The target was a STAS-like domain-containing protein from Coprobacillaceae.

Target sequence: MEIEIVQYAQGDTAVSYDEGKKCYAEIKKCLNKNERIILNFKDVNYVITAFLNPIIGDLIMENDENIMNRIEIENANNDILNKIKIVKDGALLKRNDLDEE

Starting antibody Fv, numbered sequentially along each chain: VH: EVQLLESGGGVVQPGGSLRLSCAASGFTFSEYKMNWVRQAPGRGLEWVSAIILSSSSTYYADSVKGRFTISRDNSKNTLYLQMNSLRAEDTAVYYCAKVIPSGGKLVSDRALDYWGQGTLVTVSS VL: DIVMTQSPLSLPVTPGEPASISCRSSQSLLDVFGRNYLDWYLQKPGQSPQLLIYLASKRASGVPDRFSGSGSGTDFTLKISRVEAEDVGVYYCMQTYEFPFTFGQGTRLEIK

Backbone model:
Amino acid sequence: MEIEIVQYAQGDTAVSYDEGKKCYAEIKKCLNKNERIILNFKDVNYVITAFLNPIIGDLIMENDENIMNRIEIENANNDILNKIKIVKDGALLKRNDLDEE
Amino acid sequence: EVQLLESGGGVVQPGGSLRLSCAASGFTFSEYKMNWVRQAPGRGLEWVSAIILSSSSTYYADSVKGRFTISRDNSKNTLYLQMNSLRAEDTAVYYCAKVIPSGGKLVSDRALDYWGQGTLVTVSS
Amino acid sequence: DIVMTQSPLSLPVTPGEPASISCRSSQSLLDVFGRNYLDWYLQKPGQSPQLLIYLASKRASGVPDRFSGSGSGTDFTLKISRVEAEDVGVYYCMQTYEFPFTFGQGTRLEIK
């Protein structure tokens, strides 16, 4: 399944937490069908971590650690890739703290 | 067993059109990205076009942009290349190629693990 | 576009001897996740290309372990530890870091 991130953006910028939540709801539908997912950032030049938190952060927190095996990123520029990595690493660290309790 | 079979090549005059097909079997076609790569006689390989899982995400070499259109019909397990406004420099063997199975983990998989046998397109007067 | 430059372009070898092919890119192929988007293909005489190495160093399924890939960033090497007669053909590197994908010019490996 291919999800076009630009559908959740204002122009070429994805800066809304609420739109991130809507995108995550679509991701969850695809995961329930046992499908692999491509997040396609074509025509998106800028995102903020608040947009990415539900898409990447909540995905990791709400699911098995192996959920990332089903996710690919296409067409993300280096700034977007760096932010995705920051959100992913933060969520994995936070998940490990919860498991230790 | 993965198999890819190209067809639709032939001789065409400059300015003409051809539609190439690639019949796929031995894998779940709809789950894999697909590419076209060409090779002019006696020359090296040149990447032509790529398509992700649907026809909405397509990419082209500058030399063919605006003239060629890649598409796929997942219900028929077939990849297509519509070639318009053909030029002499488009003369080549055209290969379709399958992308390697996805490794996920936010990495885009792009290596071409299976190739067809190719179909020859000749553009000449 | 990323330019890929191979050397040598012609490589005569004696069977049983090692061979080495260089590929250089005009910009880094290393992503933020630490992966190098550089593949190696072999085209044997009269055949379609076949994948040998992907992500700079990973052997494709069925590829003998005498083939190895190394390098990072802009400089990459394919090595054959002991060349066999079946290894004859043209070797291509290809970058898949960004569209449009681009190939090196090819290296023709021949038996002396």

Nothing was measured in the lab: every structure and every effect described here was a computed prediction.

## Mutant 1

Heavy-chain K105G + D109T changed CDR-H3. Lys105 had packed against target Asn69 and made backbone hydrogen bonds with Met68 and Ile71, while Asp109 sat near target Glu72. The pair gave a predicted gain and became the template. Gly105 kept the backbone bonds, and Thr109 formed one to Glu72. Relief of acid–acid repulsion probably contributed, though contacts also shifted elsewhere.

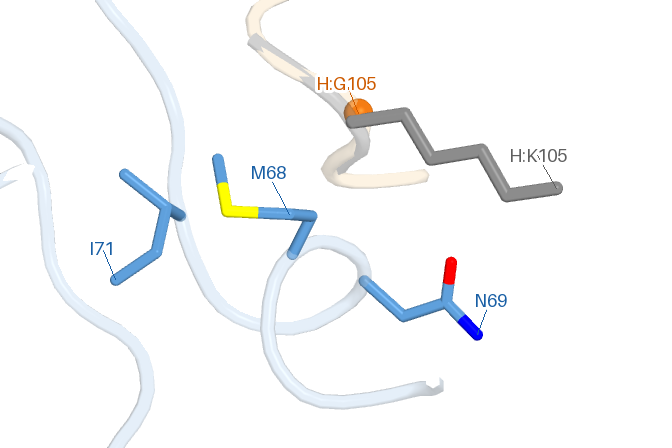
Heavy-chain K105G beside target Met68, Asn69 and Ile71, with the old side chain gray, the new one orange and target residues blue. Dashes in these pictures mark polar contacts in a single prediction; only those that persist from model to model count as bonds in the text.

## Mutant 2

Heavy-chain Y59F + G104R altered a CDR-H2 tyrosine that lay against target Lys42 and Asn75, hydrogen-bonding to the latter, and a CDR-H3 glycine with only glancing contacts. The predicted effect was negative. Phe59 preserved the packing but lacked the bonding hydroxyl, and Gly105 lost its bond to target Met68. Either change could have been responsible.

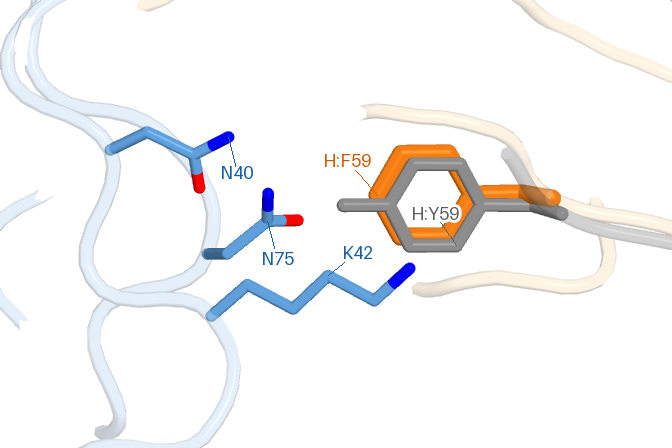
Heavy-chain Y59F with target Asn40, Lys42 and Asn75.

## Mutant 3

Heavy-chain S57R + S108M replaced two hydrogen-bonding serines: Ser57 in CDR-H2 reached target Glu2 and Asn40, and Ser108 in CDR-H3 reached the Ile73 backbone. A large predicted loss followed, with no reliable pose. One or both sites may have lacked room for a long side chain.

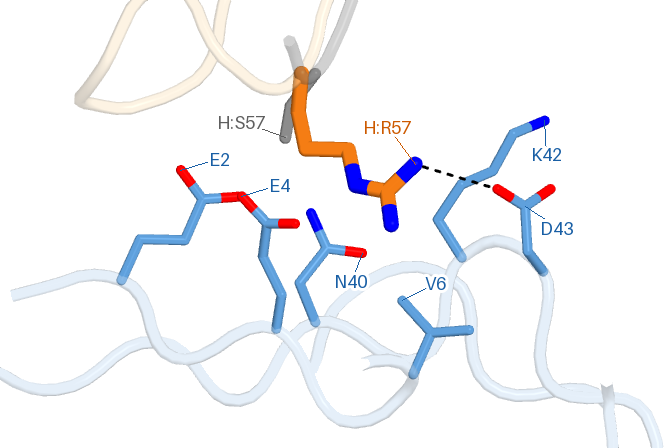
Heavy-chain S57R near target Glu2, Glu4 and Asn40.

## Mutant 4

Heavy-chain I52L + light-chain R35V + F101L came next. Ile52 had rested on target Glu2 and Ile38, whereas neither light-chain residue made a consistent contact. The combination was predicted to be strongly deleterious. The pose shifted, bringing Leu52 against target Glu74 and pulling heavy-chain Leu53 off Met1 and Glu2. Leucine's different branching may have unseated CDR-H2.

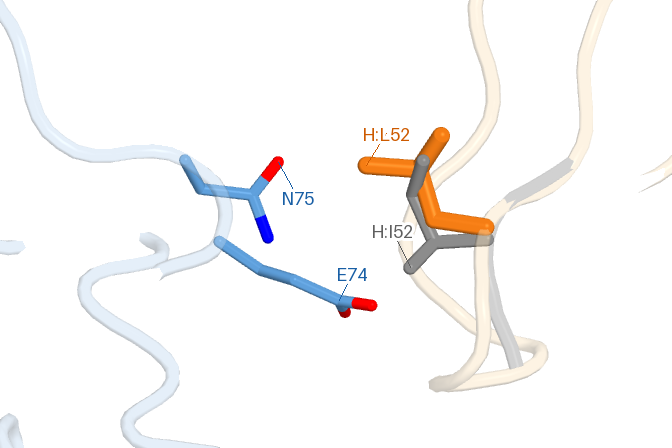
Heavy-chain I52L near target Glu74 and Asn75, with the old binder laid onto the new pose.

## Mutant 5

In heavy-chain K33Y + I52R + light-chain F33D, Lys33 of CDR-H1 had formed salt bridges with target Glu72 and Glu74. Ile52 had packed against Glu2 and Ile38, and Phe33 of CDR-L1 against Lys85. This mutant was predicted to destabilize the complex severely, and it could not be placed with confidence. Removing the charge pairing and hydrophobic packing together was probably too much.

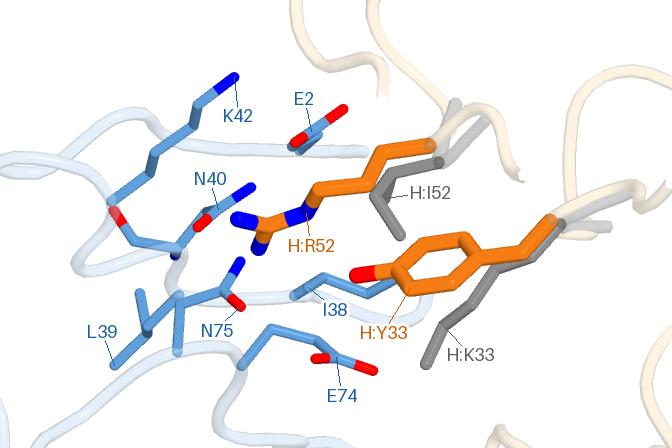
Heavy-chain I52R + K33Y laid onto the earlier pose, near target Glu2, Ile38 and Glu74.

## Mutant 6

Heavy-chain L106Q + S108E + light-chain F33M included the CDR-H3 leucine nestled among target Met68, Ile71, Ile73 and Lys88. Ser108 had bonded to the Ile73 backbone, and Phe33 had covered Lys85. The changes were expected to hurt badly, and no convincing pose emerged. Plausibly, glutamine suited the greasy patch poorly and glutamate was repelled by target Glu72 and Glu74.

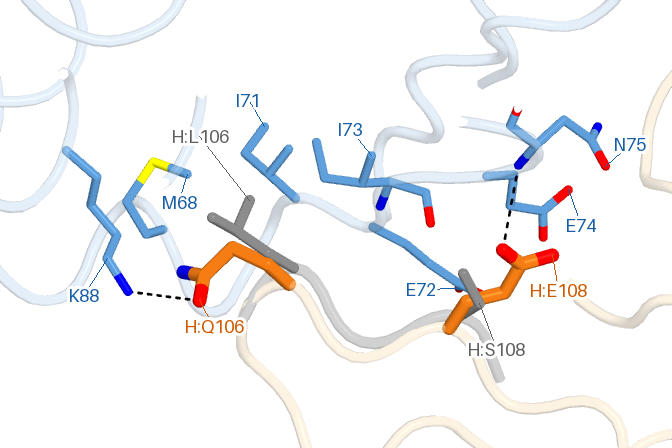
Heavy-chain L106Q + S108E with target Met68, Ile71, Glu72, Ile73 and Glu74.

## Mutant 7

Heavy-chain T58V + S108F + light-chain F33L replaced residues that had, respectively, a backbone bond to target Lys42, a bond to Ile73 and packing against Lys85. The predicted loss was large. Leu33 still met Lys85, but Val58 only grazed Lys42. Phe108 spread across target Glu72, Ile73 and Glu74, and heavy-chain Leu106 lost its backbone bond to Ile71, suggesting that the ring pried CDR-H3 from the strand.

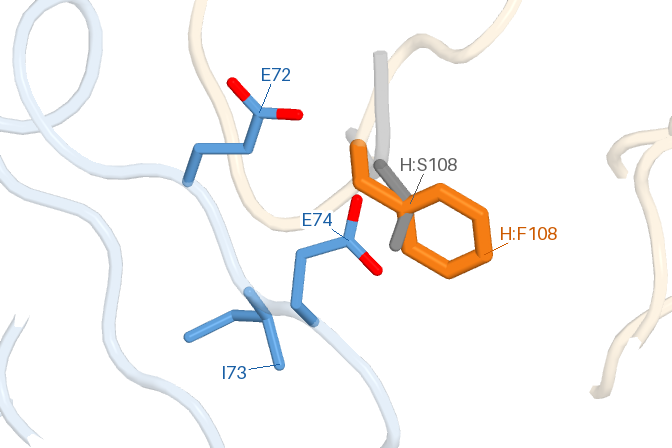
Heavy-chain S108F against target Glu72, Ile73 and Glu74.

## Mutant 8

Heavy-chain G105K + T109D + light-chain R35K restored two starting residues and altered the noncontacting Arg35. Gly105 had made backbone bonds with target Met68 and Ile71, and Thr109 with Glu72. The result was a predicted loss. Lys105 merely brushed Ile71 and Asp109 had no lasting contact, which supported the glycine–threonine pair without separating its members.

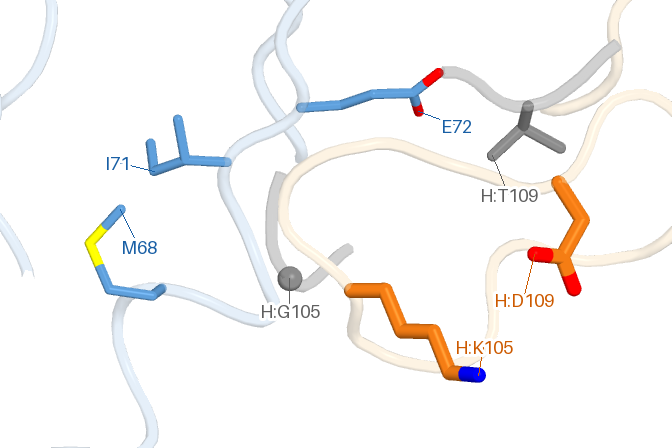
Heavy-chain G105K + T109D with target Met68, Ile71 and Glu72.

## Mutant 9

Heavy-chain S54T + S56E + G103V changed CDR-H2 serines bonded to target Glu2 and Glu4, respectively, and a CDR-H3 glycine that skimmed Arg36 and Asn69. The set was predicted to be neutral and was not kept. Thr54 hardly reached Glu2, Glu56 sat near the like-charged Glu4, and Val103 made no regular contact. These contacts did not explain the tolerance.

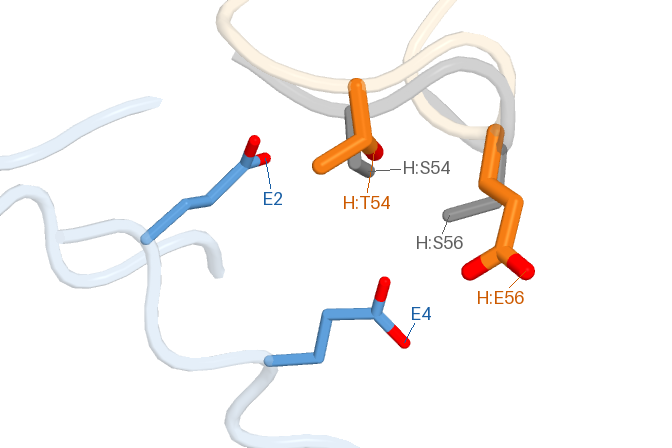
Heavy-chain S56E + S54T beside target Glu2 and Glu4.

## Mutant 10

Light-chain R35V + F99Y + F101L involved little existing contact: Phe99 in CDR-L3 grazed target Asn75, and the other two had no stable partner. The mutant was predicted to be beneficial and became the template. Tyr99 hydrogen-bonded to target Glu74, presumably through its added hydroxyl, and heavy-chain Ser54 gained a bond to Glu4. Val35 and Leu101 remained out of contact, so Tyr99 was the likeliest contributor. Their tolerance here also pointed to heavy-chain I52L as the problem in mutant 4.

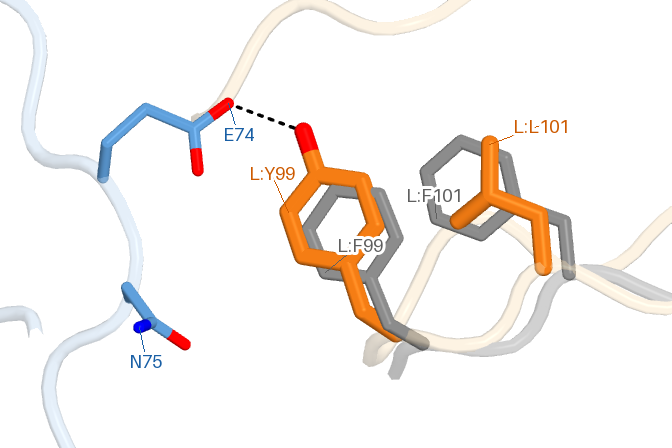
Light-chain F99Y + F101L near target Glu74 and Asn75.

## Mutant 11

Heavy-chain Y32L + S57G replaced a CDR-H1 tyrosine that brushed target Arg36 and the serine now bonded to Glu2, Glu4 and Asn40. The pair was expected to hurt. Leu32 made no consistent contact and Gly57 lost the hydrogen bonds, suggesting that position 57 needed a hydroxyl as well as small size.

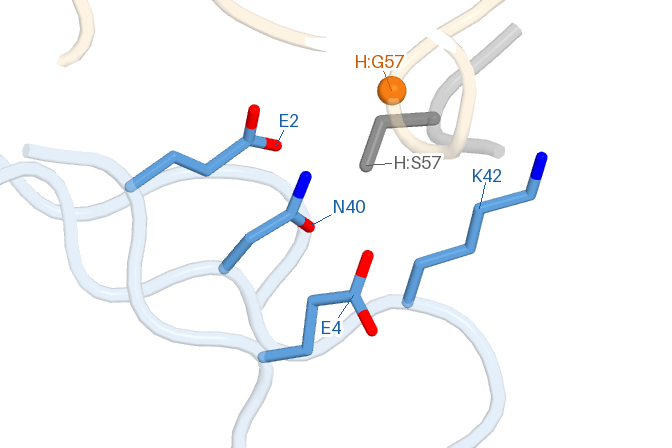
Heavy-chain S57G with target Glu2, Glu4 and Asn40.

## Mutant 12

Heavy-chain S57W + P101Q changed the same serine, with its bonds to target Glu2, Glu4 and Asn40, and a noncontacting CDR-H3 proline. The predicted effect was strongly negative. Trp57 packed against those residues and Lys42, and Gln101 against Arg36, but heavy-chain Ser54, Ser56 and Thr58 each lost a hydrogen bond. The indole seemed to disrupt the polar network around it.

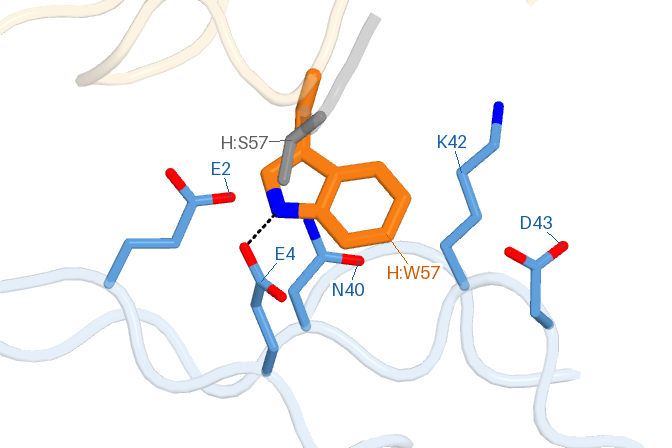
Heavy-chain S57W against target Glu2, Glu4, Asn40 and Lys42.

## Mutant 13

In heavy-chain S102Y + L106F + light-chain V32N, Ser102 had bonded to target Glu72, Leu106 had occupied the hydrophobic patch around Ile71, and Val32 had touched Leu81. Together they were predicted to destabilize the complex. Phe106 extended to target Ile56 and Ile84, Tyr102 bonded to the Ile71 backbone, and Asn32 to Asn78 and Asn82. However, heavy-chain residues 105 and 106 lost their backbone bonds to Ile71, and light-chain Tyr99 lost Glu74. The added contacts apparently did not compensate.

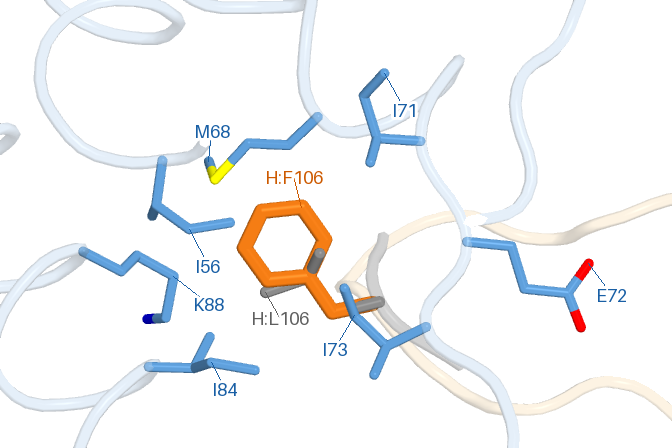
Heavy-chain L106F among target Ile56, Met68, Ile71, Ile73 and Ile84.

## Mutant 14

Heavy-chain S57Y + L106R replaced the serine bonded to target Glu2, Glu4 and Asn40 and the leucine lodged against Met68, Ile71, Ile73 and Lys88. A large loss was predicted, without a trustworthy pose. Tyrosine was probably too bulky, and arginine would have brought positive charge into a hydrophobic site bordered by Lys88.

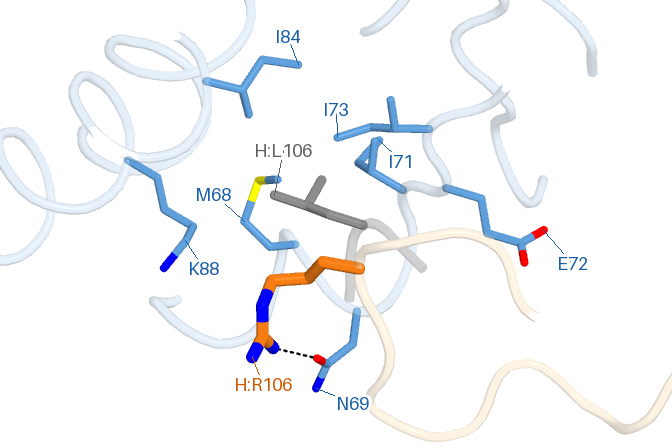
Heavy-chain L106R near target Met68, Ile71, Ile73 and Lys88.

## Mutant 15

Heavy-chain G105S + light-chain Y99R changed the glycine paired with the backbone of target Met68 and Ile71 and the tyrosine bonded to Glu74. The predicted effect was negligible, so the template stayed. Ser105 retained the backbone bonds, and Arg99 formed a salt bridge with Glu74 and a hydrogen bond to Asn75. Heavy-chain Ser54 and Ser57 each lost a bond, perhaps offsetting any benefit.

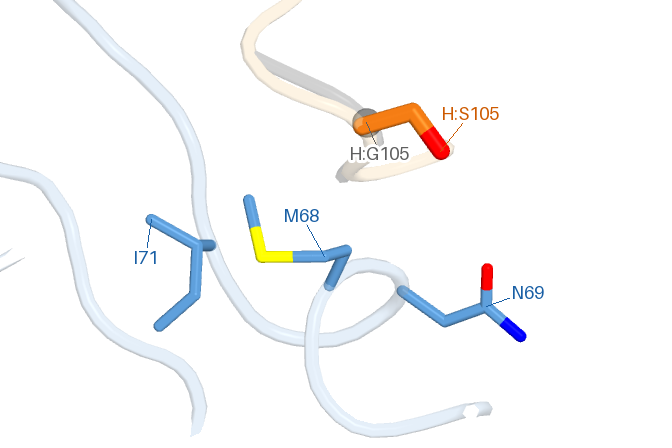
Heavy-chain G105S beside target Met68, Asn69 and Ile71.

## What the target wanted

The best design was mutant 10, carrying heavy-chain K105G + D109T + light-chain R35V + F99Y + F101L. It had a confidently modelled interface and a large predicted gain over the start.

Final sequence: VH: EVQLLESGGGVVQPGGSLRLSCAASGFTFSEYKMNWVRQAPGRGLEWVSAIILSSSSTYYADSVKGRFTISRDNSKNTLYLQMNSLRAEDTAVYYCAKVIPSGGGLVSTRALDYWGQGTLVTVSS VL: DIVMTQSPLSLPVTPGEPASISCRSSQSLLDVFGVNYLDWYLQKPGQSPQLLIYLASKRASGVPDRFSGSGSGTDFTLKISRVEAEDVGVYYCMQTYEYPLTFGQGTRLEIK

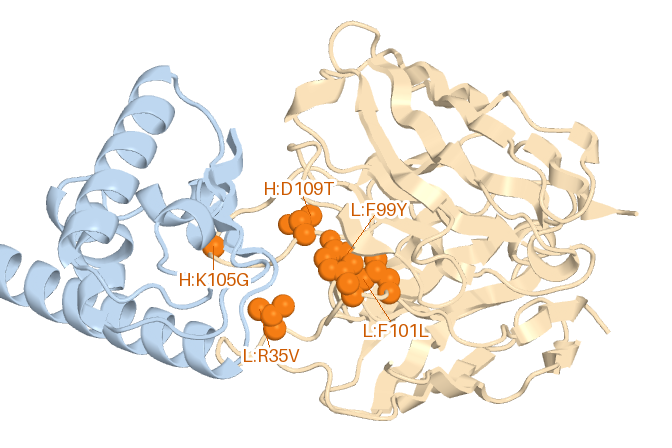
The final complex, with the target pale blue, the binder pale orange and side chains differing from the start as orange spheres.

The predictions favored CDR-H3 lying close along the target's Ile71–Glu74 strand, with a small residue at heavy-chain 105, leucine in the hydrophobic patch at 106, serine at 108 and uncharged threonine at 109. Target Glu72 and Glu74 were best met by positive charges and hydrogen-bond donors: heavy-chain Lys33, Ser102 and Arg110, and tyrosine or arginine at light-chain 99.

In CDR-H2, they favored Ile52 and Leu53 packing around target Glu2, Ser57 bonding to Glu2, Glu4 and Asn40, and Tyr59 reaching Asn75. Light-chain Val32 and Phe33 covered the target helix at Leu81 and Lys85.

Every mutant changed several residues, so individual preferences remained inferences. The predictions argued against bulk at heavy-chain 57 or 108, polar or charged residues at 106, acids near target Glu72, and extra packing that came at the cost of backbone hydrogen bonds.